Engineer: The target is a bacterial HEAT repeat domain-containing protein, with this sequence: MITRLEAFSFLESHQPMPSDEKLTEIEIKKYEEVRTFFINNPDEQCVPLFLNSFGGKDGLGIYQMVEDVITMYKKEIVLPHILQALKNPYEGVQYWCIQIASNFPDESLLSPLSVFLQSEDQDIKAAAITAIAQLALNHIKAYEVLEILQKEIKEISDMDTKEFVIEVLTDIQNSI

The starting minibinder is: MKTKKELALELLEEYLEKLEEQLKELIESKEDRGYGRSIILRKIYNTKKKIKKVEKYDESEER

Predicted structure:
């Protein structure tokens, strides 16, 4: 159906995609088609293109599934691109790259992810907390992470998010 | 044919089913060390949250 050239061309022309409010049905269908293409036709060159493609925090669901493509590749391939994408000023890129980073725990992520603990956006802040928690669950700087997260949970106002983070903190405490 | 809302819900619900199957397989294997379980649970949490948000999306401007 879609060719490799068409798939790369679509991503290259959408760095990032339109904002959530401006997304069209055609763009939603094409993005999903491109994602499925790379699931079936692995090519690590798609990694930085997907990581910088996020046009908003929601994407009406199309960004949620990008993790499946990215996790096909080894940490040493993905991690440099995540670190670069976290510097992107677009909040959609930040939000989704923080969550994708949770799949690739590495001590180099603690400092960049900690920047987002100061975000006024509660969704970004919660994403950062959960991504940083994965470091501790993987025995990476666990004591430091626990101390950081115990301070940060007090700043969470959304009750469902707070309950989720409390469960994560409990898991970390039990894993030490 | 499909609205943006309908398309989004189909994609998200299909993904949620996949994630719940992955969680079931992980629990049944009894090889969960906490790391893999935590990742799948985060994905399920976020997907359910997005479904709720998409269900509130106003389609009237799309017709």
């Amino acid at each position: 159906m879609i060719t490799r050239l068409e798939a790369f061309s679509f991503l290259e022309s959408h760095q990032p995609m339109p904002s959530d409010e401006k997304l069209t049905e055609i763009e939603i269908k094409k993005y999903e088609e491109v994602r499925t293409f790379f699931i079936n036709n692995p090519d690590e060159q798609c990694v930085p293109l997907f990581l910088n493609s996020f046009g908003g925090k929601d994407g009406l669901g199309i960004y949620q599934m990008v993790e499946d493509v990215i996790t096909m590749y080894k940490k040493e391939i993905v991690l440099p691109h995540i670190l670069q994408a976290l510097k992107n000023p677009y909040e959609g890129v930040q939000y989704w790259c923080i969550q994708i980073a949770s799949n690739f725990p590495d001590e180099s992520l603690l400092s960049p992810l900690s920047v987002f603990l100061q975000s006024e956006d509660q969704d970004i802040k919660a994403a950062a907390i959960t991504a940083i928690a994965q470091l501790a669950l993987n025995h990476i700087k666990a004591y430091e992470v626990l101390e950081i997260l115990q301070k940060e949970i007090k700043e969470i106002s959304d009750m469902d998010t707070k309950e989720f983070v409390i469960e994560v903190l409990t898991d970390i405490q039990n894993s030490i | 044919m499909k609205t943006k809302k309908e398309l989004a819900l189909e994609l998200l619900e299909e993904y949620l089913e996949k994630l719940e199957e992955q969680l079931k397989e992980l629990i049944e294997s009894k090889e969960d060390r906490g790391y893999g379980r935590s990742i799948i649970l985060r994905k399920i949490y976020n997907t359910k949250k997005k479904i709720k948000k998409v269900e509130k999306y106003d389609e009237s401007e799309e017709r």

Analyst: Every structure and binding outcome here comes from computation rather than experiment.

Engineer: The first variant makes L11→F and Y57→H in the binder. L11 rests against target E32 and M65, while Y57 has no steady contact. Is the pair predicted to help, hinder, or neither?

Analyst: Neither, really. F11 lies against target I28, E32, G61 and I62, and the pose shifts. The ring seems to be accommodated without benefit, so the starting sequence remains the working design.

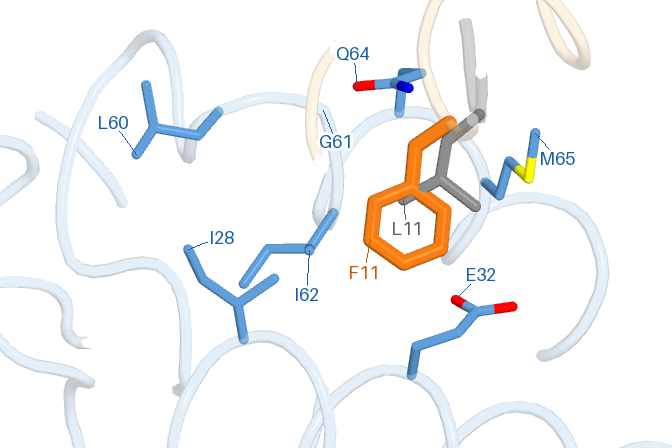
Binder L11→F near target I28, E32, G61 and I62, with the old side chain gray, the new one orange and target residues blue. In every panel, a dashed line is a polar contact in that particular model; the text follows the consensus of the predictions, so the two can differ.

Engineer: Next come S38→G, I39→F and N46→H. S38 hydrogen-bonds to target Q134, I39 touches target S102 and Q134, and N46 hydrogen-bonds to target Q99. Suppose I say these impair recognition. True?

Analyst: Not true; predicted recognition stays steady. F39 moves onto target T130, and both hydrogen bonds disappear, suggesting that they contribute little. The mutations aren't kept.

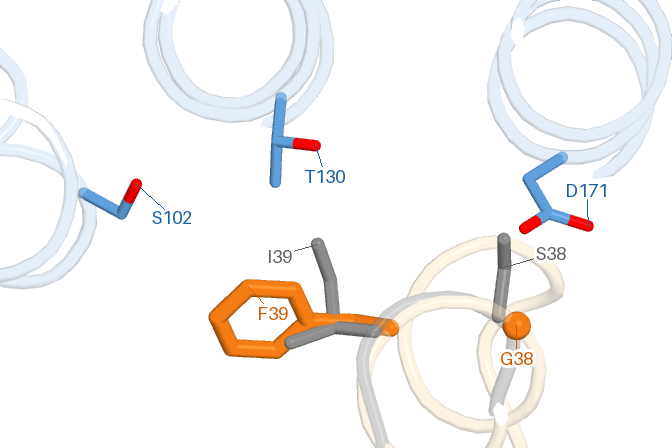
I39→F and S38→G near target S102, T130 and D171, with the old binder laid onto the new pose.

Engineer: Take L11→V, Y45→F and K50→F. L11 touches target E32 and M65, and Y45 meets target T161 and F164. K50 contacts target W96, salt-bridges to D58 and hydrogen-bonds to the K57 backbone. Is binding preserved, improved or reduced?

Analyst: Preserved, in the prediction. V11 retains only target M65, F45 loses a hydrogen bond to target T161, and F50 lies against target K57, D58, Y95 and W96. Aromatic packing may offset the lost polar bonds. The working design stands.

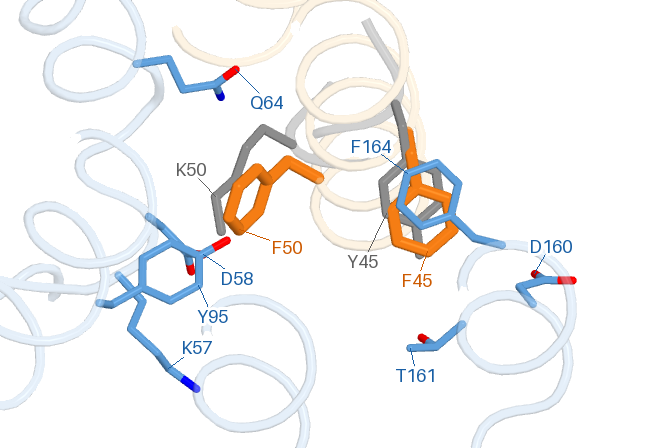
K50→F and Y45→F with target D58, Y95, T161 and F164.

Engineer: What about L7→V, K50→Y and E62→D? L7 sits against target I28 and K29, K50 has those same partners, and E62 has none. Do they compromise binding?

Analyst: No, they're a predicted improvement and enter the working design. V7 adds target E25, and D62 grazes target E21. Y50 gives up the salt bridge but keeps the backbone hydrogen bond, lying against target D58, G61 and W96. Tyrosine's mix of ring and hydroxyl plausibly suits that patch, though no single mutation can take the credit.

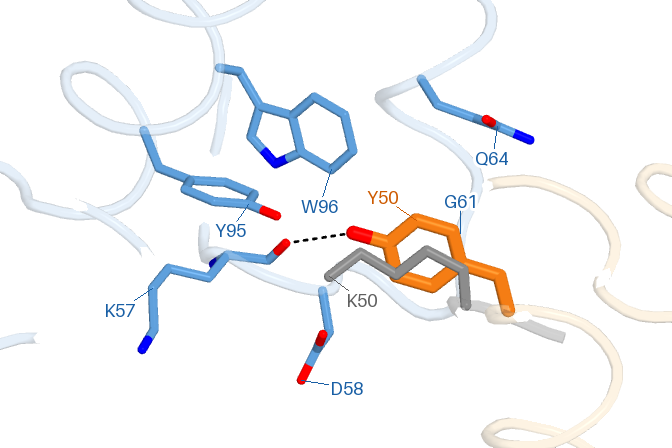
K50→Y among target K57, D58, G61 and W96.

Engineer: Binder R63, at the chain's end, has no steady target contact. Does R63→Q disrupt association?

Analyst: No, predicted association is promoted, and it's carried forward. Q63 only brushes target E21, and binder K4 loses a hydrogen bond to that residue's backbone, so the contacts don't explain the gain.

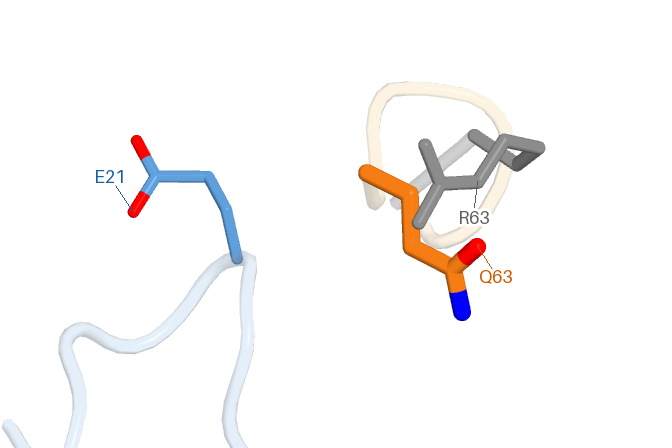
R63→Q beside target E21, with the old binder laid onto the new pose.

Engineer: What's your verdict on L11→I with I40→V? L11 touches target E32 and M65, and I40 has no lasting partner.

Analyst: A predicted help, and both join the working design. I11 keeps those contacts and adds target I28, while V40 makes none. Isoleucine's branched shape may fit this largely hydrophobic patch better, although it isn't tested alone.

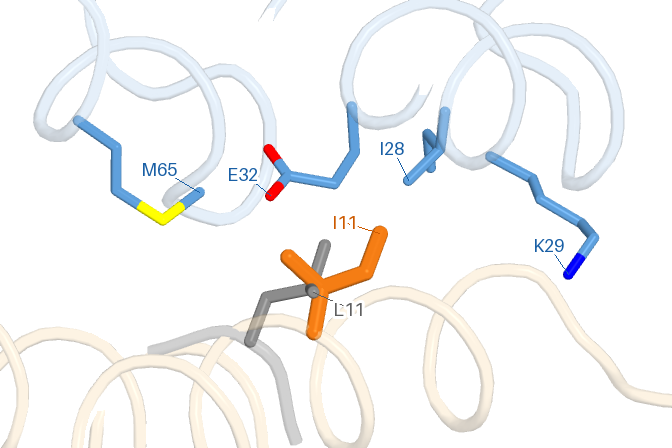
L11→I among target I28, K29, E32 and M65.

Engineer: Now E55→K and E61→L. E55 has no steady contact, and E61 sits near the like-charged target E21. Would it be true to say recognition suffers?

Analyst: No, it's predicted to hold steady, so neither is kept. L61 removes the like-charge pairing, and binder Q63 settles against target E21 and K22. Binder K4 loses its hydrogen bond to target E21, however, which may cancel any benefit.

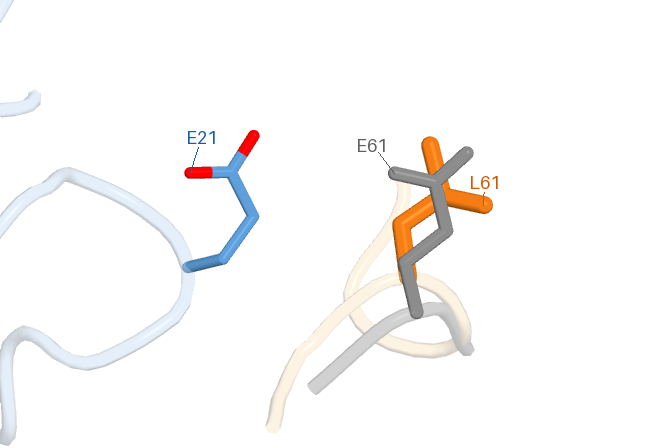
E61→L beside target E21.

Engineer: Consider I11→V, Y15→F and K43→R. I11 touches target I28, E32 and M65. Y15 lies on target M65 and hydrogen-bonds to D68, which also salt-bridges with binder K43. Is binding preserved, improved or reduced?

Analyst: Greatly reduced, by prediction, so they're dropped. V11 loses target I28, F15 lacks the hydroxyl to bond with target D68, and R43 pairs with target E67 and D68. Since valine at 11 was tolerated in an earlier variant, I suspect the missing hydroxyl most.

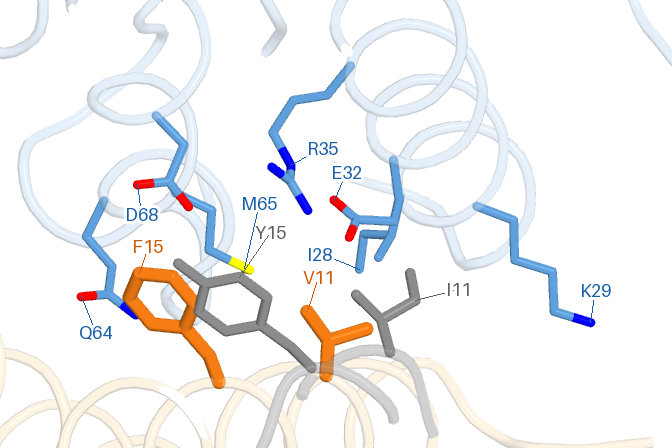
Y15→F and I11→V near target I28, E32, M65 and D68.

Engineer: Then K5→M, I11→W and Y50→V. K5 grazes target L60, I11 has the contacts just described, and Y50 rests on target G61, Q64 and W96. Is binding compromised?

Analyst: Yes, severely in the model, and the working design stays. M5 reaches target L60, W11 leaves target M65, and V50 touches only target D58. The pose shifts. Tryptophan may be too bulky, and valine too short to reach target W96.

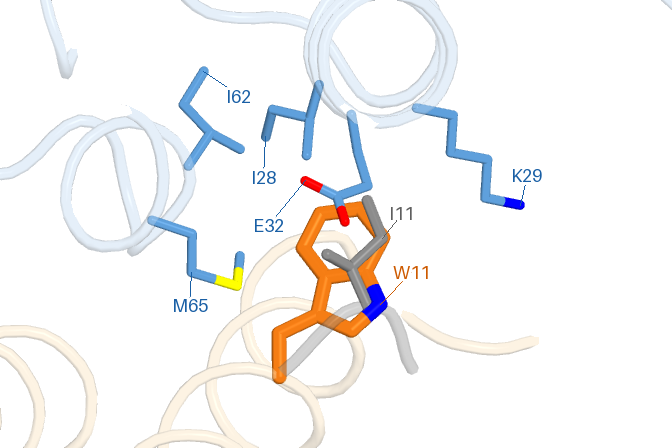
I11→W among target I28, K29, E32, I62 and M65.

Engineer: This variant combines I27→L, G36→E and E61→L. The first two positions have no steady contact, and E61 is near target E21. Is association disrupted?

Analyst: No, it's predicted to improve, and all three are adopted. Binder Q63 again settles on target E21 and K22, now as before with a backbone hydrogen bond to E21. That brought no gain alongside E55→K, so the contacts don't explain the difference. L27 and E36 make no steady contact, though replacing glycine could stabilize the binder's second helix.

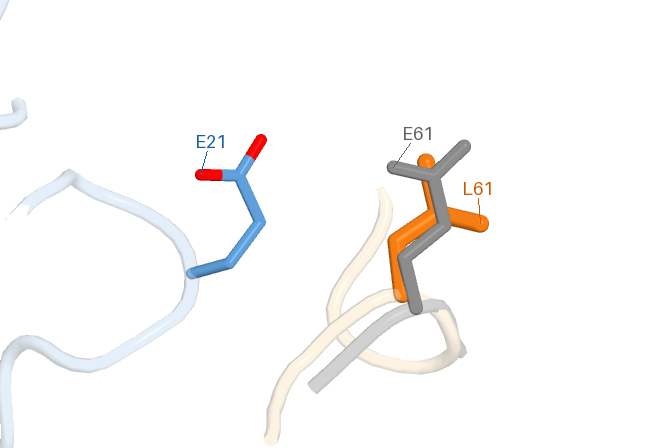
E61→L next to target E21.

Engineer: How would you judge K30→G, L41→V and K53→M: help, hindrance or neither? Only K53 has a steady partner, salt-bridging to target D58.

Analyst: Neither, as modelled, and they aren't retained. M53 still lies against target D58, suggesting that a long side chain can serve here without the charge.

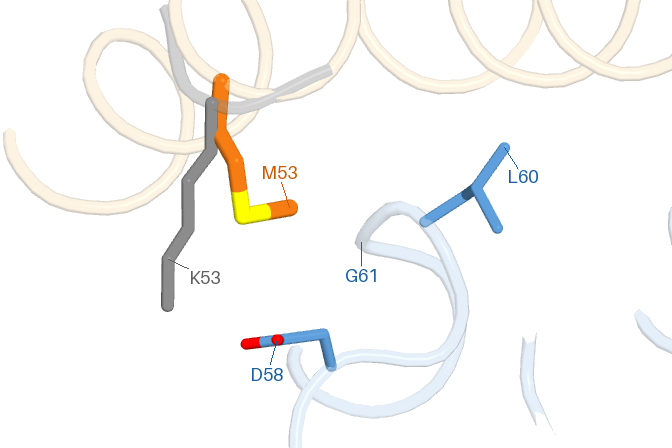
K53→M near target D58, L60 and G61.

Engineer: Binder Y45 now only skims target D160. I'll claim that Y45→H impairs recognition. True?

Analyst: Not true; computed recognition is about the same. H45 has no steady contact, so this position appears peripheral. The working design keeps tyrosine.

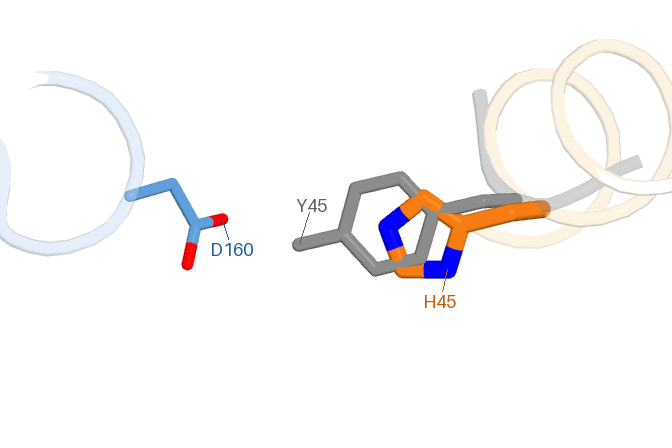
Y45→H near target D160.

Engineer: Next are K4→W, K5→R and Y50→R. K4 hydrogen-bonds to the backbone of target D20 and L23, K5 grazes target L60, and Y50 lies on target D58, G61, Q64 and W96. Is binding preserved, improved or reduced?

Analyst: The prediction is sharply reduced, so they're discarded. W4 touches target E25 and I28 but loses the backbone bonds, and R5 has no partner. R50 salt-bridges to target D58, yet the pose shifts and binder V7 loses its packing. Lysine at 4 may anchor the first helix, though the mutations can't be separated.

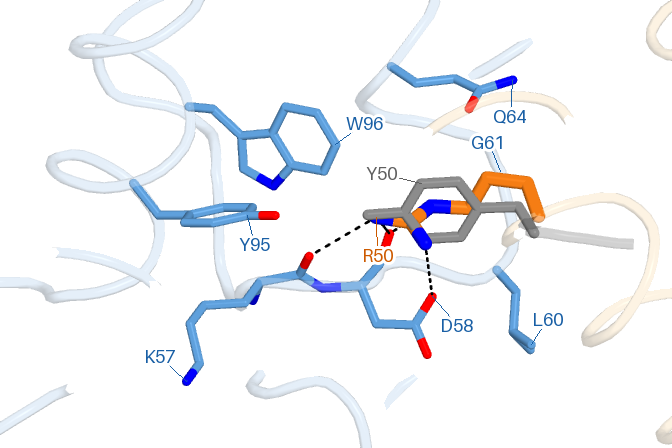
Y50→R among target K57, D58, Q64 and W96.

Engineer: Y15 lies on target M65 and hydrogen-bonds to target D68. Does Y15→L alone compromise binding?

Analyst: Yes, predicted binding falls a long way, and tyrosine stays. L15 touches target Q64 and M65 but cannot bond to D68, and binder K4 and I11 lose contact with target I28. Together with the phenylalanine variant, this suggests that hydrophobic contact alone isn't enough at 15.

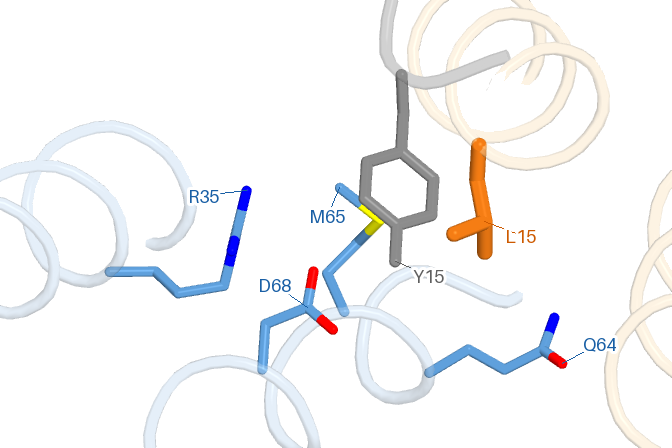
Y15→L near target Q64, M65 and D68.

Engineer: V54 rests against target L60. Does V54→D disrupt association?

Analyst: No, predicted association is essentially unaffected. D54 still touches target L60, despite sitting near the like-charged target D58. The site may be exposed enough to tolerate a charge, but the mutation isn't kept.

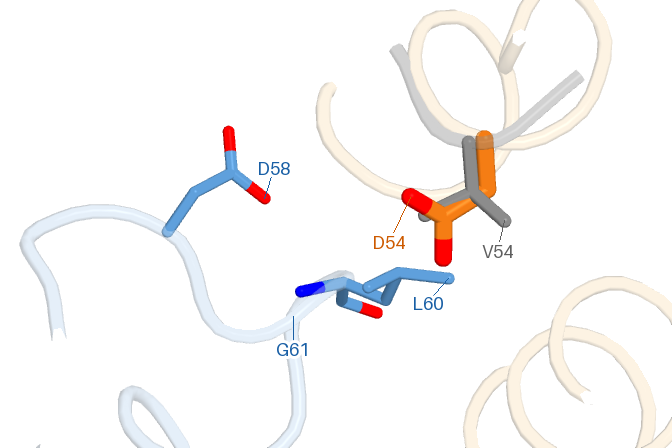
V54→D near target D58, L60 and G61.

Engineer: Your verdict on K5→V, I11→Y and D62→S? K5 brushes target L60, I11 touches target I28, E32 and M65, and D62 grazes target D20 and E21.

Analyst: A large predicted hindrance, so none is adopted. V5 and S62 have no steady contact. Y11 keeps the same partners, but binder A8 leaves target L60 and binder V7 leaves target E25. The ring may push the helix away, although phenylalanine was tolerated in the starting design and the other mutations could contribute.

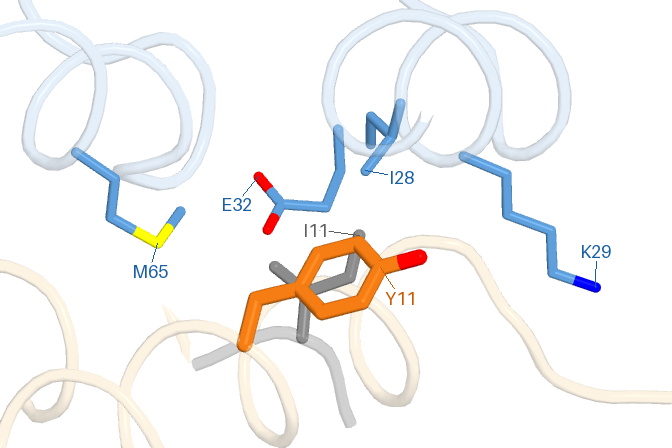
I11→Y among target I28, K29, E32 and M65.

Engineer: Take L12→F with K53→V. L12 sits on target G61, and K53 salt-bridges to target D58. Is it true that these impair recognition?

Analyst: True, predicted recognition is badly impaired, and both are dropped. F12 touches target L60, G61, I62 and M65, but binder A8 loses target L60 and binder Y57 loses its backbone bond to target D20. V53 hardly reaches target D58. Crowding at 12, lost reach at 53, or both could be responsible.

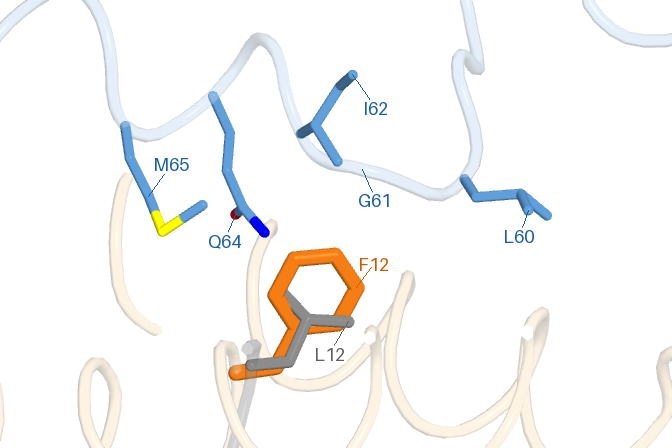
L12→F among target L60, G61, I62 and M65.

Engineer: Which design comes out best overall?

Analyst: The working design, carrying L7→V, L11→I, I27→L, G36→E, I40→V, K50→Y, E61→L, E62→D and R63→Q. Its predicted binding is far better than the start's, with a confidently modelled interface. Its sequence is: MKTKKEVALEILEEYLEKLEEQLKELLESKEDRGYERSIVLRKIYNTKKYIKKVEKYDESLDQ

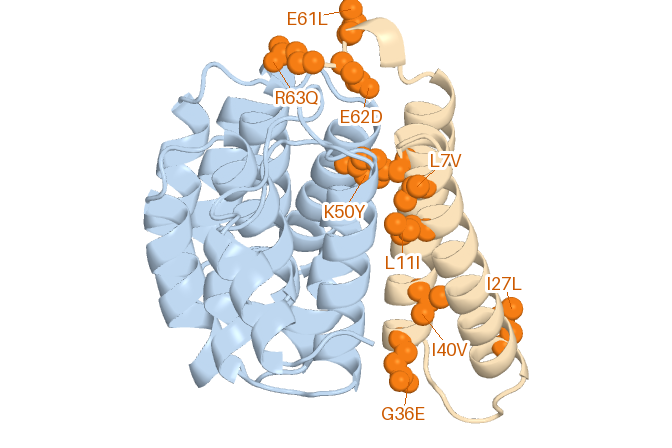
The whole final complex, with the target pale blue, the binder pale orange and side chains that differ from the start as orange spheres.

Engineer: So what does this target want from a binder?

Analyst: On the binder's first helix, the predictions favor small to medium aliphatic side chains, V7, A8, I11 and L12, against target I28, L60, G61 and M65. They also favor a lysine at 4 to bond with the target's backbone at D20 and L23. The clearest preference is tyrosine at 15, with its ring on target M65 and its hydroxyl on D68.

On the second helix, the favored design pairs R42 and K43 with the acidic target E67 and D68, sets tyrosine at 50 against target W96, and keeps a long side chain at 53 to reach target D58. Glutamine is preferred over arginine at 63, while 45 and 54 tolerate the changes tried.

The predictions argue most directly against replacing Y15. Less certainly, because the mutations came in groups, they disfavor tryptophan at 4, tryptophan or tyrosine at 11, phenylalanine at 12, valine or arginine at 50, and valine at 53.